Engineer: The target is a DUF2750 domain-containing protein from Acinetobacter: MMMIEMKELEVIKQLTAEEKYTFFIEQVIENGEIWGLCGEGWASFLDDTQGLQAFPVWSDKAFAELNAVGQWENFKATPFTVQQLISELAPELTQANIQLSVFKFPQDSGHLIAAEEVSNTLQNKLAS

The starting antibody Fv, numbered sequentially along each chain, is: VH: EVQLVQSGAEVKKPGSSVKVSCKASGGTGSTYAISWVRQAPGQGLEWMGAIIRMFNDANYAQKFQGRVTITADESTSTAYMELSSLRSEDTAVYYCARINILNWALDYWGQGTLVTVSS VL: NFMLTQPHSVSESPGKTVTISCTRSSGNIGSNKIQWYQQRPGSAPTTVIYENSKRPSGVPDRFSGSIDSSSNSASLTISGLKTEDEADYYCQSYDSDGNTRVFGGGTKLTVL

Folding the sequences together gives this model.
């Protein structure tokens, strides 16, 4: 997909956290790719509301690029595979007690969810 | 716990090449991101380059560009560093270090491999 | 390219506090993350500070890291100094692209 249309962006921004998560899972399964922001390591942040460290992820490059602002201004949207999430990233995030932040926009924390839970969901859906 | 075990010490002649191995075990047991750092006798640490499997990419310090090749074999959880056109000033202890994929700190280091370049 | 300059050596008595500086020659110290490594004689380095000020698990809280934009430098501070802290200490940062790691020259800490 080229650039995200402004109309599509506004629709996605209005989704609930649960709806953004469902959309994320569907797109990741379709595309086989997950996007983060990478600079000198992967982007992460502290969610003030829950006091949890979080690792932001998106289903598409364009959504990651929308978040390359402020402290992440010089970070690059960078893809990884579902297999890399399952075998490499999710175990490291779990050991470090870091949540995934699904479909964050600059003004919010996205949907915080355990990396192992997302990994299991993707494994189950790909097996069926 | 993650362990990095490097190949043994080598004595090389000037103009030759050396290839040092770094096998990862424990934890995930993979070499998904490995940096190579050397230390000449009595000297400080010098970064040579890295490979990050997730990016399918190796990059090198400018000083070593053209002489160093860093590769990884995921089937054996082993990374390699090859340095060519060796000179006496390449005598050093060569370390591999795992790059933590979250914060990119060098969180586990191999025991080091002494490479001596002498005529 | 840039350099990270550290004092060659520092010394201090047990129980006291020592600060090791790491000055960046060009570019802003705060634009790129700083790591600190401890190397005891005959051993591989270990990480004592990452991302400017964070400690890995197992590193005592008497180790702290900071940056100072006005002097364009990072500092490693070790309070409550113990004889086991005697080691070489290296700072490390990245070029502006984030692709290249650069180490400081190292500082020998002596605890007397």

Where do they meet?

Analyst: Heavy-chain M54, F55, I101 and L102 cover a hydrophobic patch around target W42, F55, F80, L89 and L93. Heavy-chain R53 and R98 form salt bridges with target E88 and E92, while the light chain engages target E40. All structures and binding effects here are computed and still need experimental testing.

Engineer: What happens with heavy-chain I to K at position 101 and W to S at 104?

Analyst: The calculation strongly disfavors this design, and no reliable pose emerges. Lysine probably suits the greasy contact with target L89 poorly, and serine cannot cover target C38, E40 and G41 as a ring does.

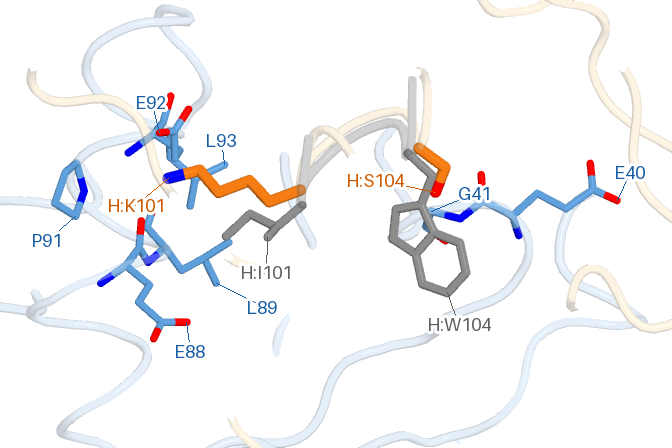
Heavy-chain I to K at 101 and W to S at 104 are overlaid on the earlier pose, old side chains gray, new ones orange, and target residues including E40 and L89 blue. Dashes in these pictures mark polar contacts in a single prediction; a bond that most other predictions lack is treated as absent in the text.

Engineer: And heavy-chain R to L at position 53 with I to V at 101?

Analyst: It is strongly disfavored against the start. Leucine cannot form the salt bridge to target E88, and valine offers less packing surface, but without a dependable pose the cause is uncertain.

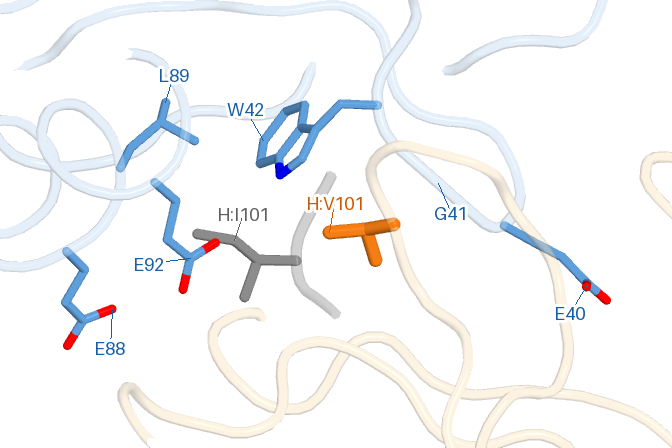
Heavy-chain I to V at 101 appears with target W42, L89 and E92.

Engineer: What about heavy-chain L to F at position 102 and W to F at 104, with light-chain D to E at 97 and G to S at 98?

Analyst: That is heavily disfavored. Heavy-chain F104 keeps its predecessor's contacts. Heavy-chain F102 reaches target I98, but it and neighboring I101 lose their hydrogen bonds to target W42, suggesting that the ring displaces the loop.

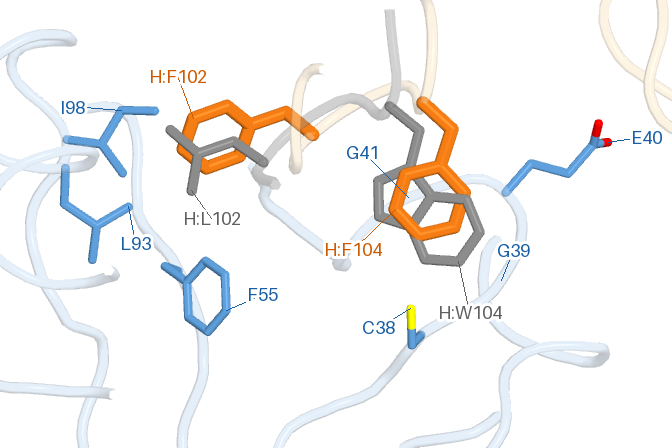
Heavy-chain L to F at 102 and W to F at 104 appear with target C38, F55 and I98.

Engineer: Heavy-chain R to K at position 53 with W to F at 104?

Analyst: The calculation strongly favors it, making it the best design so far. Phenylalanine still covers target C38, E40 and G41, while lysine gives up the salt bridge to target E88. These contacts do not explain the gain.

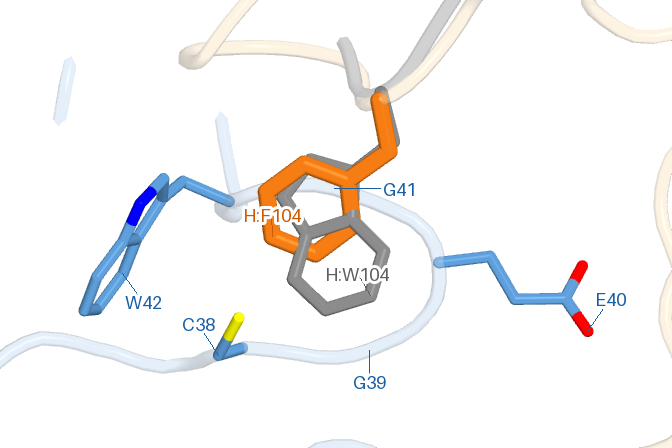
Heavy-chain W to F at 104 is shown beside target C38 through W42.

Engineer: Building on that, heavy-chain Y to H at position 32, L to M at 102 and N to Y at 103, plus light-chain K to N at 33?

Analyst: It is disfavored by a wide margin. Histidine adds a hydrogen bond to target E88, but heavy-chain M54 and I101 both leave target L89, which may cost more.

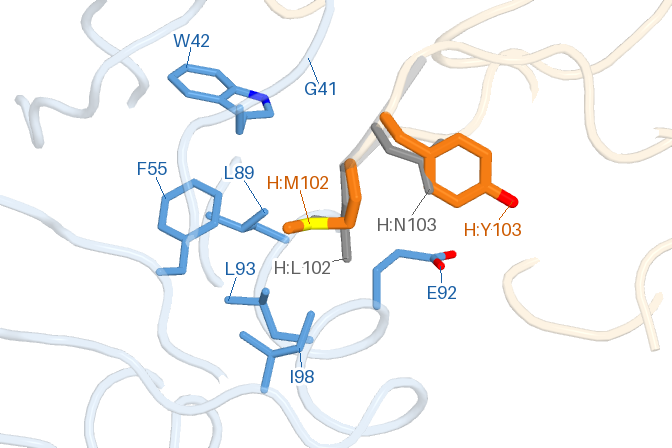
Heavy-chain L to M at 102 and N to Y at 103 appear with target W42, F55 and L93.

Engineer: Heavy-chain F to L at position 55 and L to N at 102, with light-chain N to G at 32 and Y to F at 94?

Analyst: This design is strongly disfavored and cannot be placed reliably. Polar asparagine plausibly mismatches target L93, and glycine removes a side chain that engaged target E40.

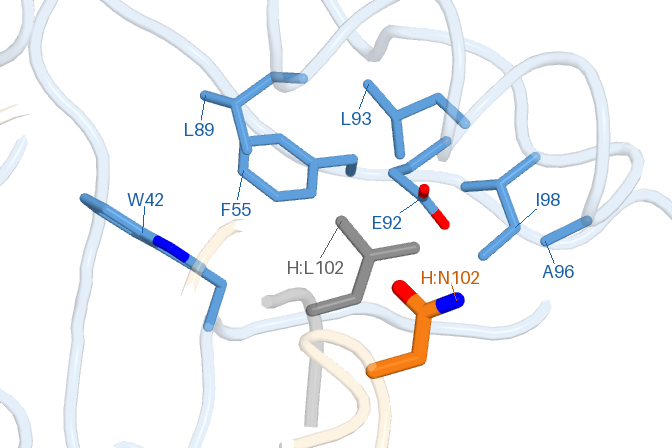
Heavy-chain L to N at 102 is overlaid on the earlier pose near target W42 and L93.

Engineer: How about heavy-chain T to Y at position 28, F to L at 55 and L to I at 102, with light-chain S to H at 96?

Analyst: The calculation sharply disfavors it. The antibody shifts, heavy-chain 28 loses its hydrogen bond to target E92, and heavy-chain 55 and 102 both release target W42. Histidine's new contact with target F75 apparently cannot compensate.

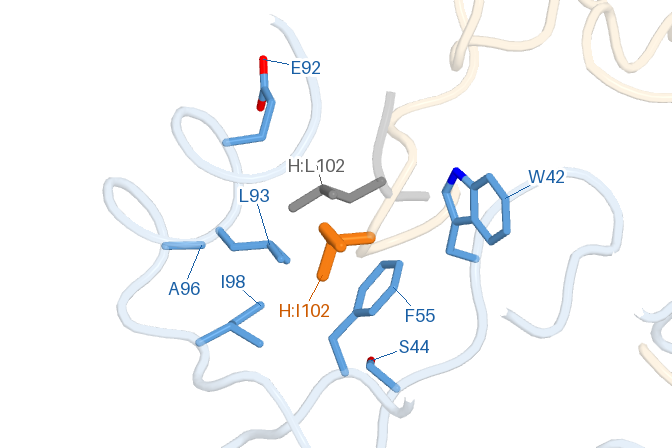
Heavy-chain L to I at 102 appears with target W42, L93 and I98.

Engineer: Heavy-chain I to L at position 101 and L to F at 102?

Analyst: That pair is disfavored. In a shifted pose, the backbone pairing with target W42 passes from heavy-chain 102 to 101, and heavy-chain R98 loses its salt bridge to target E92.

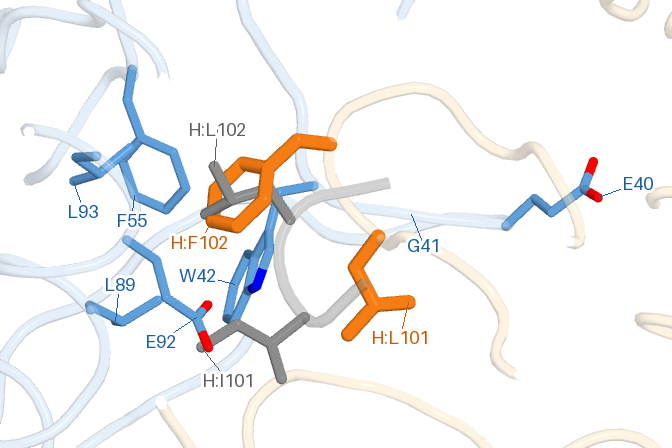
Heavy-chain I to L at 101 and L to F at 102 appear with target W42 and E92.

Engineer: Heavy-chain T to S at position 28, F to M at 55, I to V at 101 and L to V at 102?

Analyst: The calculation is about indifferent, so these mutations are not kept. Both valines preserve the hydrogen bonds to target W42. Heavy-chain 101 loses some packing, perhaps offset by gains such as heavy-chain M54 meeting target F80.

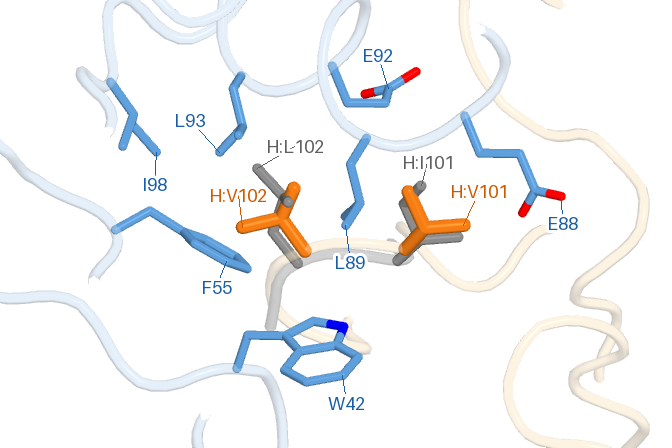
Heavy-chain I to V at 101 and L to V at 102 appear with target W42, E92 and L93.

Engineer: Heavy-chain M to T at position 54, F to T at 55 and L to G at 102, with light-chain N to Y at 32?

Analyst: It is heavily disfavored, with no trustworthy pose. Shrinking three hydrophobic side chains probably uncovers target W42 and L93.

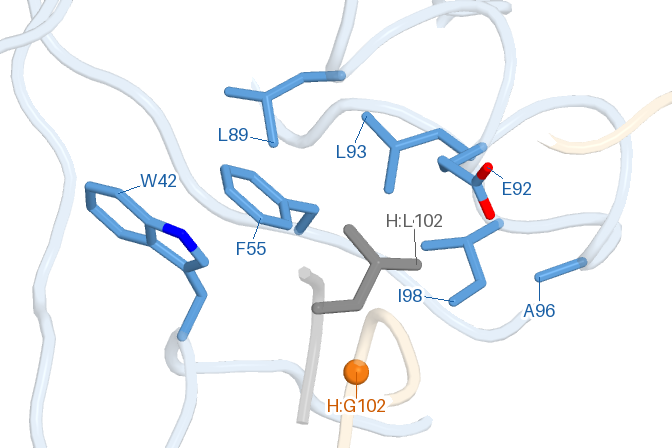
Heavy-chain L to G at 102 is overlaid on the earlier pose near target W42 and L93.

Engineer: What of heavy-chain T to V at position 31, Y to P at 32 and I to L at 101, with light-chain K to S at 33?

Analyst: This is favored by the calculation and becomes the best design so far. Serine adds a hydrogen bond to target E40, and leucine keeps the bond to target W42 while resting against E88 and E92. Valine and proline make no lasting contact. The added bond may help, but no mutation is isolated.

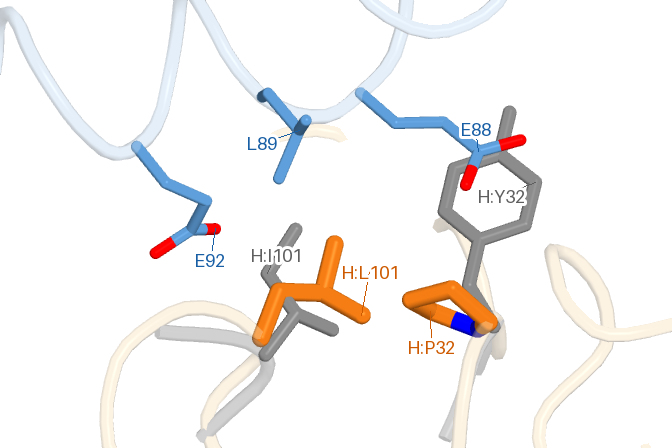
Heavy-chain I to L at 101 and Y to P at 32 appear with target E88, L89 and E92.

Engineer: From there, heavy-chain M to I at position 54 and N to R at 103?

Analyst: The calculation strongly disfavors it and leaves the pose uncertain. Flexible methionine spanned target W42, F80, Q84 and L89, where isoleucine may fit poorly, though bulky arginine could also be responsible.

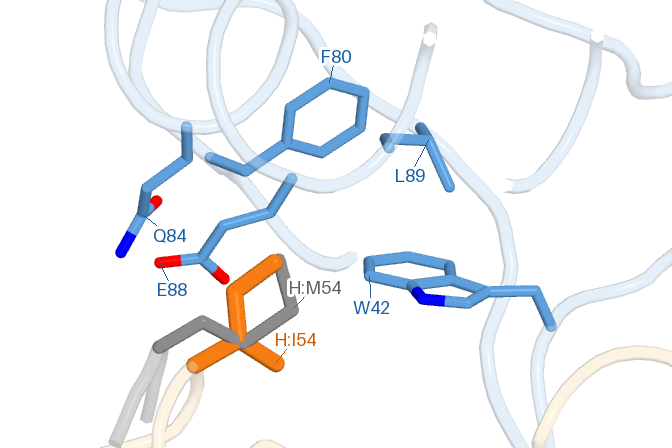
Heavy-chain M to I at 54 appears with target W42, F80 and Q84.

Engineer: Heavy-chain P to G at position 32 and light-chain S to E at 31?

Analyst: It is neither favored nor disfavored, so the best design so far stands. Before and after, heavy-chain 32 has no stable contact and light-chain 31 only grazes target E40.

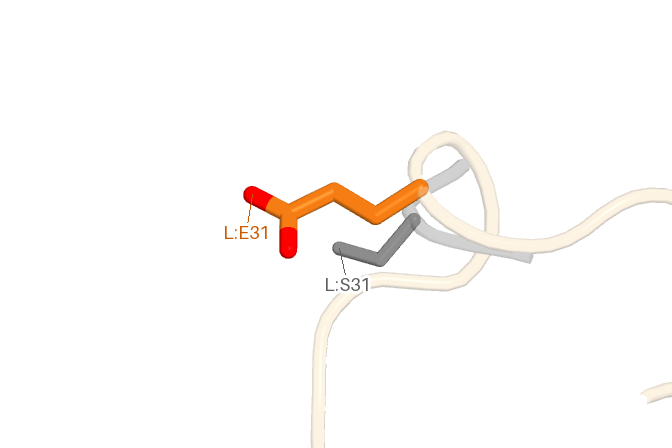
Light-chain S to E at 31 is shown with no target residue close enough to draw.

Engineer: Heavy-chain R to G at position 98, L to Y at 101 and L to I at 102, with light-chain Y to A at 94?

Analyst: That is strongly disfavored, and no convincing pose is found. Glycine cannot form the salt bridge to target E92, and alanine removes a ring that lay against target E40. Either loss could contribute.

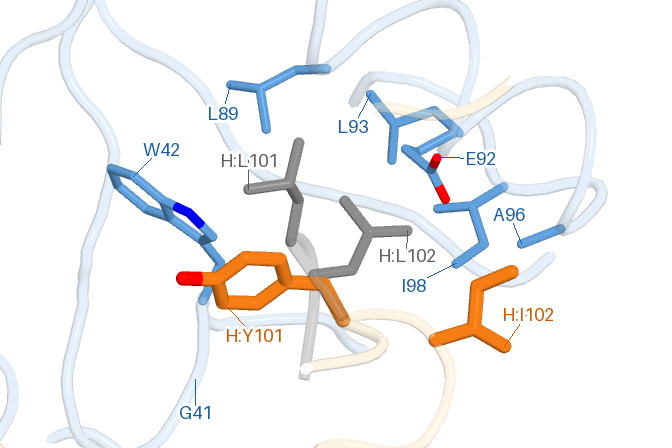
Heavy-chain L to Y at 101 and L to I at 102 are overlaid on the earlier pose near target W42 and E92.

Engineer: Heavy-chain M to Y at position 54 and L to F at 102, with light-chain N to D at 32 and G to S at 98?

Analyst: It is disfavored by a large margin. The pose moves, and heavy-chain 101 and 102 lose their hydrogen bonds to target W42. Aspartate also replaces a hydrogen bond to target E40 with likely charge repulsion.

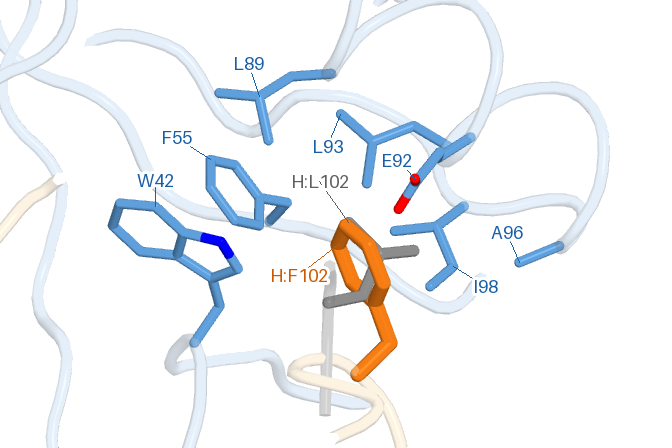
Heavy-chain L to F at 102 appears with target W42, E92 and I98.

Engineer: Heavy-chain M to L at position 54 with L to F at 102?

Analyst: The calculation strongly disfavors the pair. Leucine keeps methionine's packing partners but loses the hydrogen bond to target Q84. Both loop bonds to target W42 disappear too, again suggesting that phenylalanine crowds the loop.

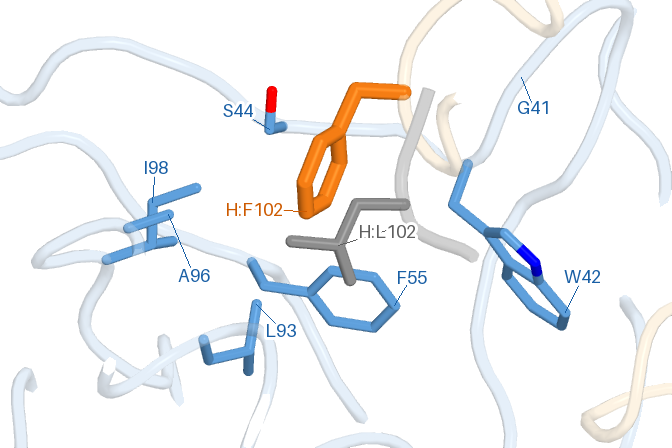
Heavy-chain L to F at 102 appears with target F55, L93 and I98.

Engineer: Which design is best overall?

Analyst: The one carrying heavy-chain V31, P32, K53, L101 and F104 with light-chain S33, which the calculation strongly favors over the start: VH: EVQLVQSGAEVKKPGSSVKVSCKASGGTGSVPAISWVRQAPGQGLEWMGAIIKMFNDANYAQKFQGRVTITADESTSTAYMELSSLRSEDTAVYYCARINLLNFALDYWGQGTLVTVSS VL: NFMLTQPHSVSESPGKTVTISCTRSSGNIGSNSIQWYQQRPGSAPTTVIYENSKRPSGVPDRFSGSIDSSSNSASLTISGLKTEDEADYYCQSYDSDGNTRVFGGGTKLTVL

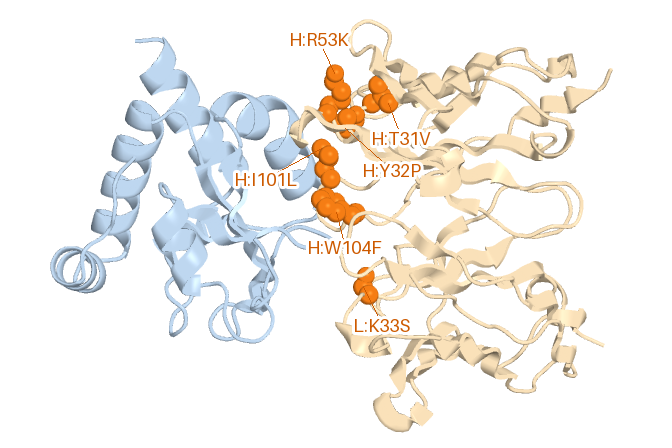
The whole complex shows the target in pale blue, the binder in pale orange and side chains that differ from the start as orange spheres.

Engineer: What does this target want from a binder?

Analyst: The predictions favor modest aliphatic side chains at heavy-chain 101 and 102, with backbone hydrogen bonds to target W42. Leucine serves at both, and valines are tolerated in one combination. Around them, the preferred design has flexible M54, aromatic F55 and F104, and positive R98 on the heavy chain, the last paired with target E92. Light-chain N32 and S33 offer neutral hydrogen-bond partners to target E40, with light-chain Y94 alongside.

The predictions argue against phenylalanine, asparagine or glycine at heavy-chain 102, lysine or tyrosine at 101, replacing M54, and an acid at light-chain 32. Because the mutations come in groups, each preference remains an inference.